The surface we were covering on ribonuclease HII, from the Terrabacteria group, was a spread of helices, strands and loops, rich in arginines with small hydrophobic patches between them. An 80-residue minibinder lay across it, mainly using its first and fourth helices. All structures, and all verdicts on binding, were computed rather than measured.

Here was the target: MTPSRPSDGRALPTRELESHHGHPTRLIAGIDEVGLAPLAGPVVACAIIMPPGEPIVGVRDSKALSRLQRERLDPIIRSAAIAYGIGAASAREVERLNPRAASHLAMSRALATLQRRYHLSVDFTLVDGSPARELDALIGPHETVIKGDASVYPIACASIVAKVLRDQLMARLDRRYPGYDWESNVGYPAPLHLAALIDLGVTPHHRRTYAPVAAVISAARNAASRS

And here was the starting binder: MTLLDIFWEIQDKAQNPEEWFKEVDKLFKEVLSRMDKDSQSYKDFKKVYKKFKKGKLNEDQVALNFVEGGDDLEFAEENQ

Structure prediction before any mutation:
Amino acid sequence: MTPSRPSDGRALPTRELESHHGHPTRLIAGIDEVGLAPLAGPVVACAIIMPPGEPIVGVRDSKALSRLQRERLDPIIRSAAIAYGIGAASAREVERLNPRAASHLAMSRALATLQRRYHLSVDFTLVDGSPARELDALIGPHETVIKGDASVYPIACASIVAKVLRDQLMARLDRRYPGYDWESNVGYPAPLHLAALIDLGVTPHHRRTYAPVAAVISAARNAASRS
Amino acid sequence: MTLLDIFWEIQDKAQNPEEWFKEVDKLFKEVLSRMDKDSQSYKDFKKVYKKFKKGKLNEDQVALNFVEGGDDLEFAEENQ
């Protein structure tokens, strides 16, 4: 099946930046994280090296894909990959650090896992997001690409893998902590999630430093102190 | 160093699949030993451990279950 132009008219991610950095003679990884904005659950990152050749049909930015499309692509991407690794930062780690630092930690863990699992050293990484000095020490030689999941093929692949895994975790957490609708909202501050925070309170998986969660904790302490 | 920090050290440095399995098995036991055995979190994590022992979890599934279990454990310890 030959890929066609997406219905929204935007270009598909390309392999140009990988080729510029010497893929496939040099091992070039794409890295992305998912779950920075949600009120609950971990930040999940994927680092991935894709084989030379044509992009996998249907790979594009994960936000433009349906859940079903991502779930179909994920095993195809992982099976085709030369190497991949998963990293995460827990809700507690997001609290102890800050969201951006937790994202970088998850990315570093993904790259470290990739290199250990496949017994290789990545020559260069293409990272979704804005430049950051701390990335030099965490992941070595790299280039950041703003909205890289939309323009850079291995970043798009990493984005899909990370998204599928994080969504699966949030669905599992929804069964353990019913009432927050995490199956649907995956931890984002949707109306049902915000209402549940008021009605049910916080869970071990809520990021207590995020404003809506902090507000619920503060309100509960104020109510308790009036007794 | 948290138990989750130890997990990510294993993910970084294990030399081969046998070493990885041994170190992860030790960590599963340590996490379970620190949980309240009457809690739902303990019961859930023990089911995960049984799947791990039977080889029914891939490495990615193990990682995400430790992240989940770590938050449960740290929350419980903070609120005891």
């Amino acid at each position: 099946m030959t890929p066609s132009r997406p219905s929204d008219g935007r270009a598909l991610p390309t392999r140009e930046l990988e080729s510029h950095h010497g893929h496939p003679t040099r091992l070039i990884a794409g890295i992305d994280e998912v779950g920075l904005a949600p009120l609950a659950g971990p930040v999940v990152a994927c680092a991935i090296i894709m084989p030379p050749g044509e992009p996998i049909v249907g790979v594009r930015d994960s936000k433009a894909l349906s859940r079903l499309q991502r779930e179909r692509l994920d095993p195809i991407i992982r099976s085709a990959a030369i190497a991949y690794g998963i990293g995460a930062a827990s809700a507690r780690e997001v609290e102890r650090l800050n969201p951006r630092a937790a994202s970088h930690l998850a990315m570093s863990r993904a790259l470290a896992t990739l290199q250990r699992r496949y017994h290789l050293s990545v020559d260069f990484t293409l990272v979704d997001g804005s430049p950051a000095r701390e990335l030099d020490a965490l992941i070595g030689p790299h280039e950041t690409v703003i909205k890289g999941d939309a323009s850079v093929y291995p970043i798009a692949c990493a984005s899909i893998v990370a998204k599928v895994l994080r969504d699966q975790l949030m669905a599992r957490l929804d069964r353990r902590y019913p009432g927050y609708d995490w199956e649907s909202n995956v931890g984002y501050p949707a109306p049902l999630h915000l209402a549940a925070l008021i009605d049910l309170g916080v869970t071990p998986h809520h990021r207590r430093t995020y404003a809506p969660v902090a507000a619920v904790i503060s309100a509960a302490r104020n109510a308790a102190s009036r007794s | 160093m948290t138990l989750l920090d130890i997990f990510w050290e294993i993910q970084d440095k294990a030399q081969n699949p046998e070493e990885w399995f041994k170190e992860v098995d030790k960590l599963f036991k340590e996490v379970l030993s620190r949980m309240d055995k009457d809690s739902q979190s303990y019961k859930d994590f023990k089911k995960v451990y049984k799947k791990f022992k039977k080889g029914k979890l891939n490495e990615d599934q193990v990682a995400l279950n430790f992240v989940e279990g770590g938050d449960d454990l740290e929350f419980a310890e903070e609120n005891q």

Each round made substitutions in the parent, meaning the best binder so far.

We began with L4G, and according to the prediction, this variant bound far worse than the parent. Leu4, in helix 1, had only grazed the target's Ser90 and Glu93, and glycine kept no lasting contact. So small a loss hardly explained the result; perhaps flexible glycine unsettled the helix.

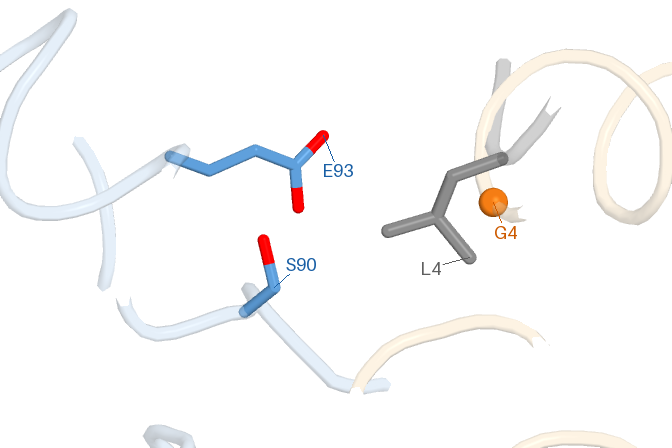
L4G is shown with the old side chain in gray, the new residue in orange, and target Ser90 and Glu93 in blue. Each close-up shows one of several predicted models, with close polar atoms joined by dashes; the description keeps to bonds found in a majority of the models.

With F75W in round two, the complex was expected to be more stable. Phe75, in helix 4, had rested against the target's loop residues Thr203 and Pro204. Tryptophan also reached Val202 and Arg208, suggesting that its broader ring covered the loop more fully. Binder Trp8 gained contact with target Ile86, and this variant became the parent.

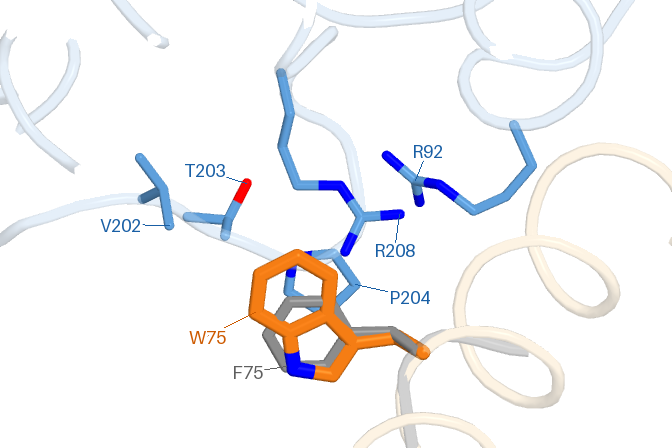
F75W is shown with target Arg92, Val202, Thr203, Pro204 and Arg208.

For L64M+E68D+E74K, the computed guess was much weaker binding. In the parent, Leu64 had nestled against target Leu165 and Leu169, Glu68 had paired with Arg172 and Arg176, and Glu74 with Arg96. The variant could not be placed reliably, so I had no new contacts to compare. Shortening one acid and reversing another's charge plausibly suited those arginines poorly.

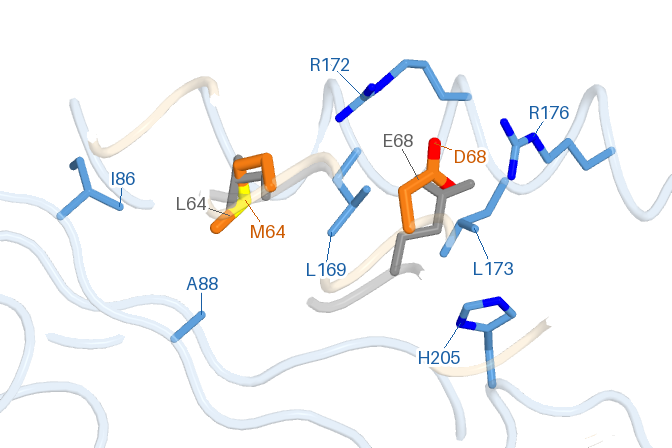
E68D and L64M appear with target residues including Leu169, Arg172, Leu173 and Arg176.

When E68R was introduced, the modelled complex was far weaker. Position 68 gave up its salt bridges to target Arg172 and Arg176, the binder shifted, and the new arginine merely brushed target Thr113. Binder Ser41 and Asn65 also lost their hydrogen bonds to those arginines. I read this as charge repulsion.

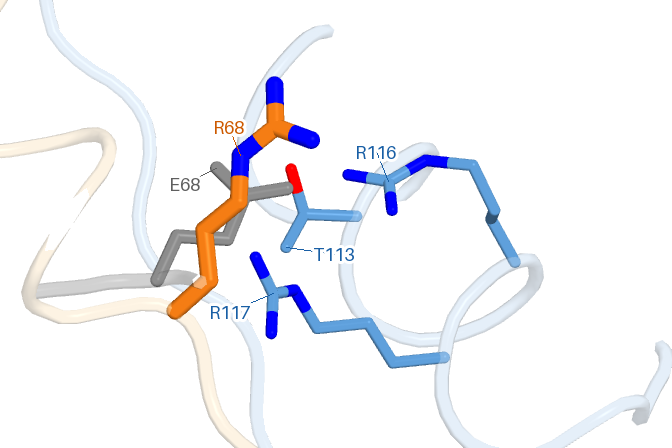
E68R appears with target Thr113, Arg116 and Arg117, with the old binder laid onto the new pose.

In round five, D12A+Q40E+G70S strengthened predicted binding. Asp12, in helix 1, had leaned on target Ala112, whereas alanine only skimmed it and Arg116. Position 40, in helix 3, had no stable contact before or after, and Ser70, in helix 4, newly grazed target Ser90. Elsewhere, binder Asp60 gained a salt bridge to target Arg78, while some hydrogen bonds vanished. No one substitution could take the credit, and all three joined F75W in the parent.

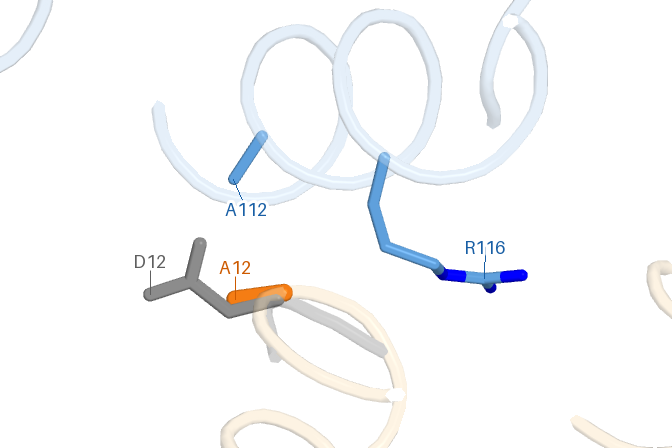
D12A is shown beside target Ala112 and Arg116.

With D5E+I10W+E74W, the complex was expected to be about as stable as before, so the parent stayed. The longer acid at position 5 switched its salt bridge from target Arg109 to Arg96, and position 10 still just brushed Arg116. Binder Trp74 lost the glutamate's bridge to Arg96 but lay against target Arg92 and Arg208. These exchanges may have cancelled out.

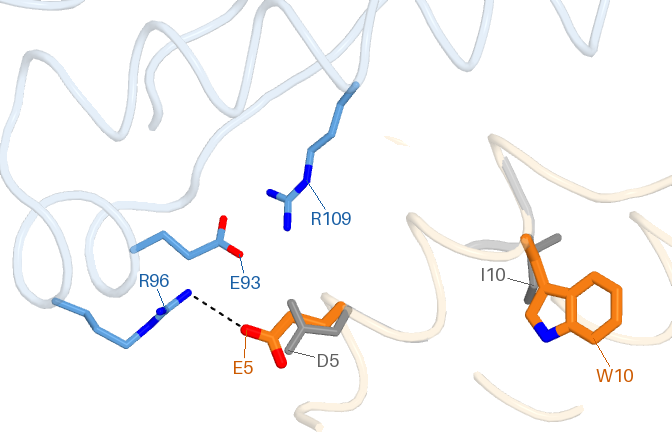
D5E and I10W are shown with target Glu93, Arg96 and Arg109.

According to the prediction, the I10V variant bound much like the parent. Isoleucine and valine both made only glancing contact with target Arg116, so trimming a carbon presumably removed little from the interface.

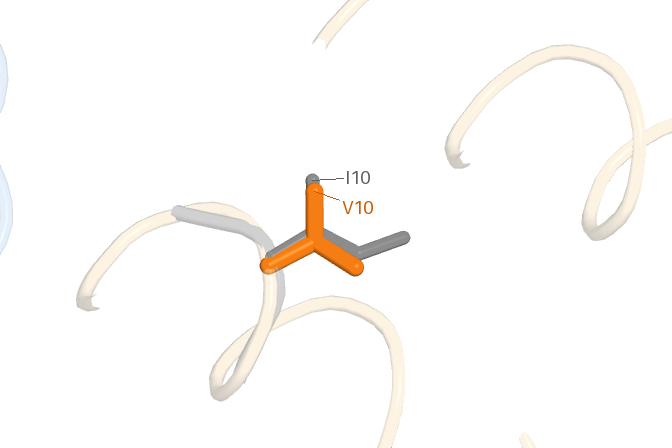
I10V is shown with no target residue near enough to draw.

For E59K+E74F+E78R, the calculation pointed to greatly weakened binding. These helix 4 glutamates had all formed salt bridges with the target: Glu59 with Arg116 and Arg117, Glu74 with Arg96, and Glu78 with Arg208. Now Lys59 sat near the like charge of Arg117, Phe74 retained only its packing against target Arg92, and Arg78 found no lasting partner. The combined swing toward positive charge probably hurt.

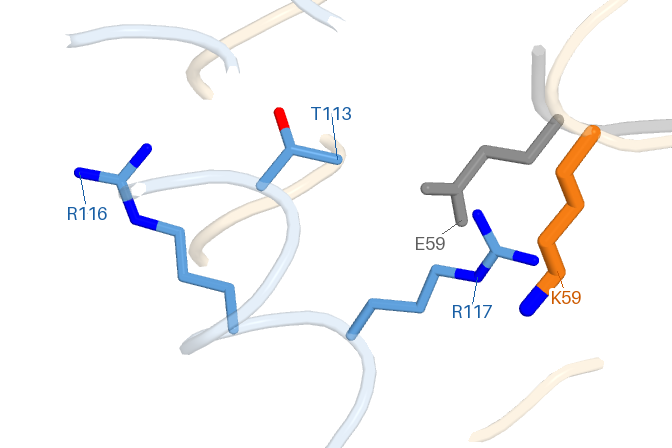
E59K appears beside target Thr113, Arg116 and Arg117.

When E59A was introduced in round nine, the modelled complex was essentially no different. Alanine abandoned the bridges to target Arg116 and Arg117, so they appeared dispensable. The previous round's drop therefore more likely came from the added positive charge, the other lost bridges, or both.

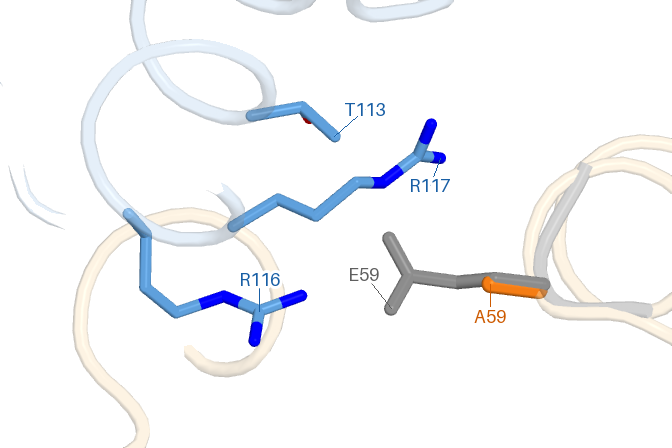
E59A appears beside target Thr113, Arg116 and Arg117.

E68I+D72E+W75E left predicted binding about unchanged. Ile68 traded the glutamate's salt bridges for packing against target Leu169, Leu173 and His205. Glu72 kept the aspartate's hydrogen bonds to target Tyr177 and His205 but lost Arg176, and Glu75 held only Pro204 from the tryptophan's patch. New hydrophobic contact may have offset the losses.

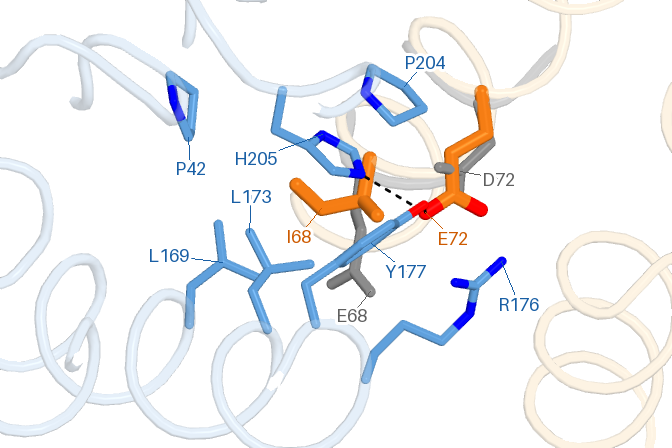
D72E and E68I are shown with target residues including Leu169, Leu173, Tyr177 and His205.

The E68M+D72E+E74Q variant was predicted to bind about as well as the parent. Methionine settled on the same target patch as isoleucine had, Glu72 this time kept the bridge to target Arg176, and Gln74 stayed against Arg92 while releasing Arg96. Again, nonpolar packing at position 68 seemed able to stand in for charge pairing.

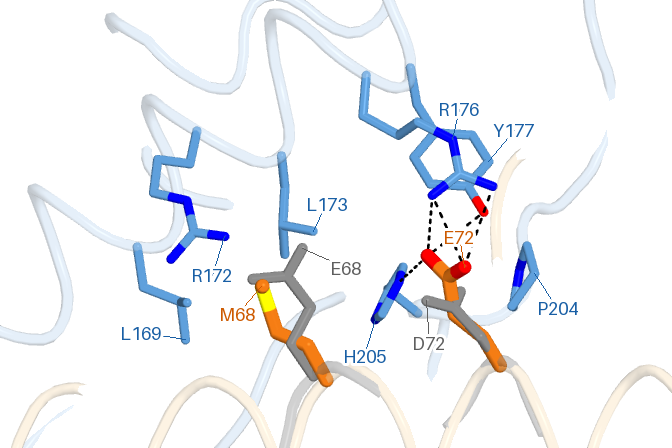
D72E and E68M are shown with target residues including Leu169, Leu173, Arg176 and His205.

Once the binder acquired W8D+E68V+W75Y, the complex was expected to be less stable. Trp8 had covered the target's strand at Ile86, Gly87 and Ala88, along with Arg109; aspartate offered only a salt bridge to that arginine. Val68 touched target Leu169 and His205, and Tyr75 reached just Thr203 and Pro204. Lost aromatic coverage was a plausible cause, though no substitution was isolated.

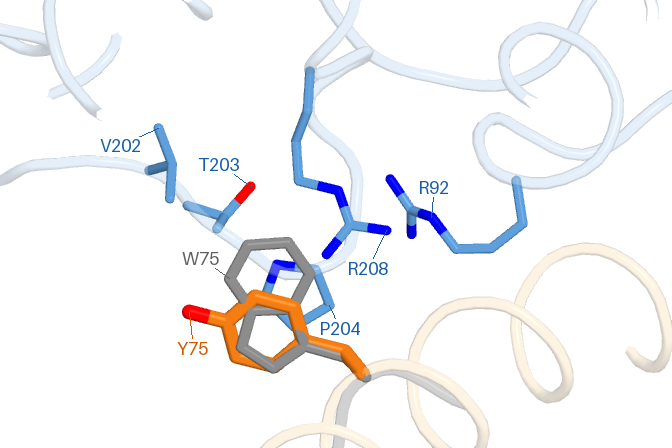
W75Y appears with target Arg92, Val202, Thr203, Pro204 and Arg208.

The computed guess for D71A was that binding hardly changed. Asp71, in helix 4, had hydrogen-bonded to the backbone of target Ala91 and Arg92 and paired with the Arg92 side chain. Alanine made only light contacts. Perhaps the aspartate's bonds had only just repaid the cost of taking its charge out of water.

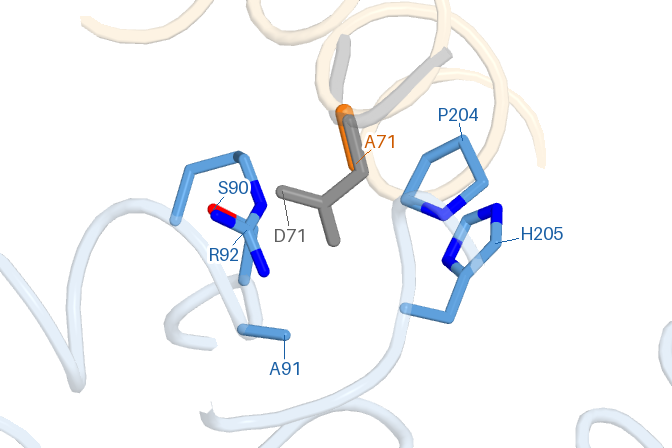
D71A is shown with target Ser90, Ala91, Arg92, Pro204 and His205.

When Q15H went in, the modelled complex was about as tight as before. Glutamine and histidine alike, sitting in a binder loop, only skimmed target His119, as one might expect at the rim of an interface.

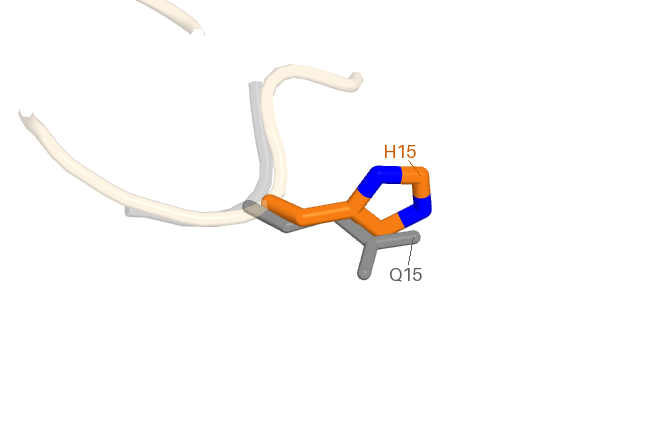
Q15H appears with no target residue within drawing distance.

D72E, on its own, left predicted binding much as it was. The longer acid preserved the links to target Arg176, Tyr177 and His205 and added packing against Pro204 and His205, while binder Ser41 lost its hydrogen bond to Arg176. The site apparently accommodated either length.

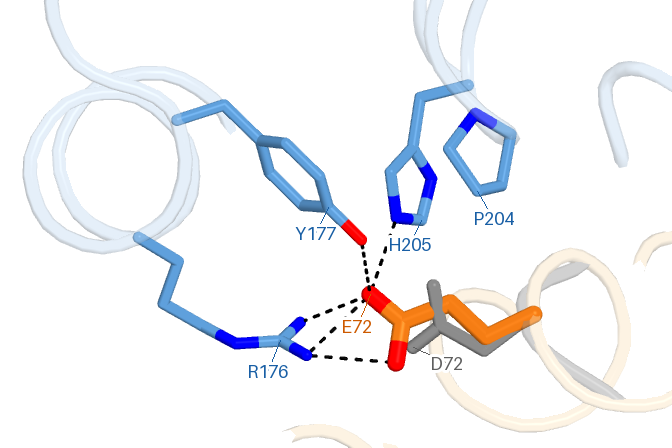
D72E is shown with target Arg176, Tyr177, Pro204 and His205.

According to the prediction, the I10K variant bound much as the parent did. Lysine, like isoleucine, scarcely met target Arg116, so a positive charge here was probably too peripheral to matter.

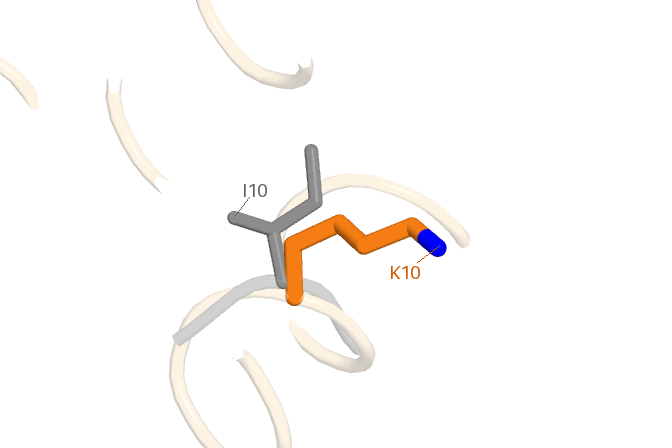
I10K is shown without target residues, none being close enough.

With A12T+D60Y+W75R, the complex was expected to be far less stable. Ala12 had made only light contact, but Asp60 had paired with target Arg78 and Arg117 and hydrogen-bonded to Tyr84, and Trp75 had lain against target Arg92 and the loop bearing Arg208. No trustworthy arrangement emerged for the variant. I could only suspect that removing an acid and adding arginine among arginines were costly.

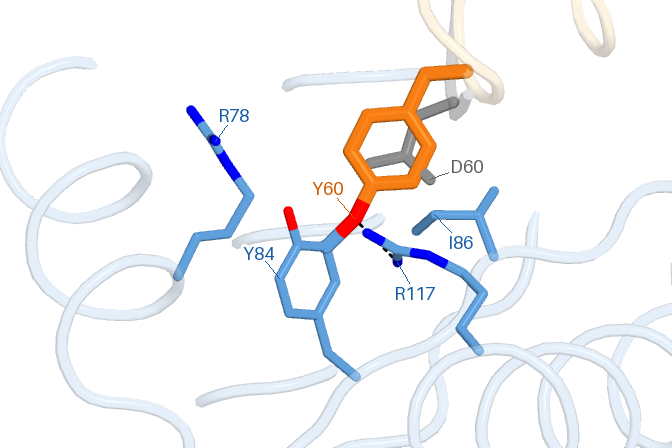
D60Y appears with target Arg78, Tyr84, Ile86 and Arg117.

The best design overall was thus the parent from round five, carrying D12A+Q40E+G70S+F75W. It was predicted to bind far better than the start, with a confidently modelled interface.

Its sequence was: MTLLDIFWEIQAKAQNPEEWFKEVDKLFKEVLSRMDKDSESYKDFKKVYKKFKKGKLNEDQVALNFVEGSDDLEWAEENQ

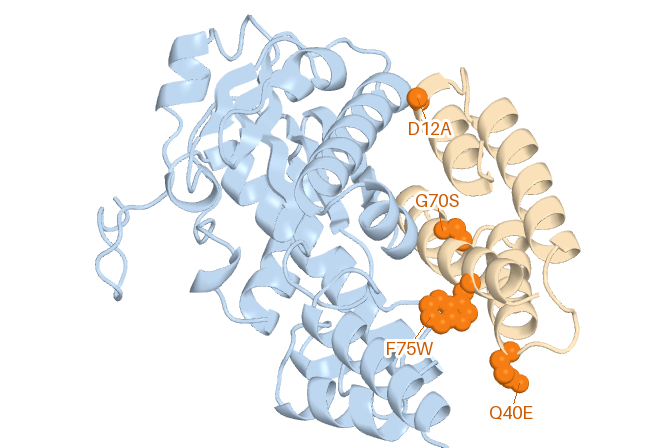
The whole final complex is shown with the target in pale blue, the binder in pale orange, and side chains that differ from the start as orange spheres.

So what did this target want? The predictions favored an acidic binder with broad hydrophobic contacts: tryptophan at 75 over the target's loop, probably tryptophan at 8 over its strand, and leucine rather than glycine at 4. Binder Leu64 and Val67 supplied further packing and Asp60 paired with arginines, though none was tested alone. Position 72 took either acid, while 68 suited glutamate or, alongside other substitutions, isoleucine or methionine. Positions 10 and 15 tolerated what was tried, and 59 and 71 each accepted alanine. Above all, the predictions disfavored arginine at 68, and combinations that put positive charge along helix 4 where it faced the target's arginines.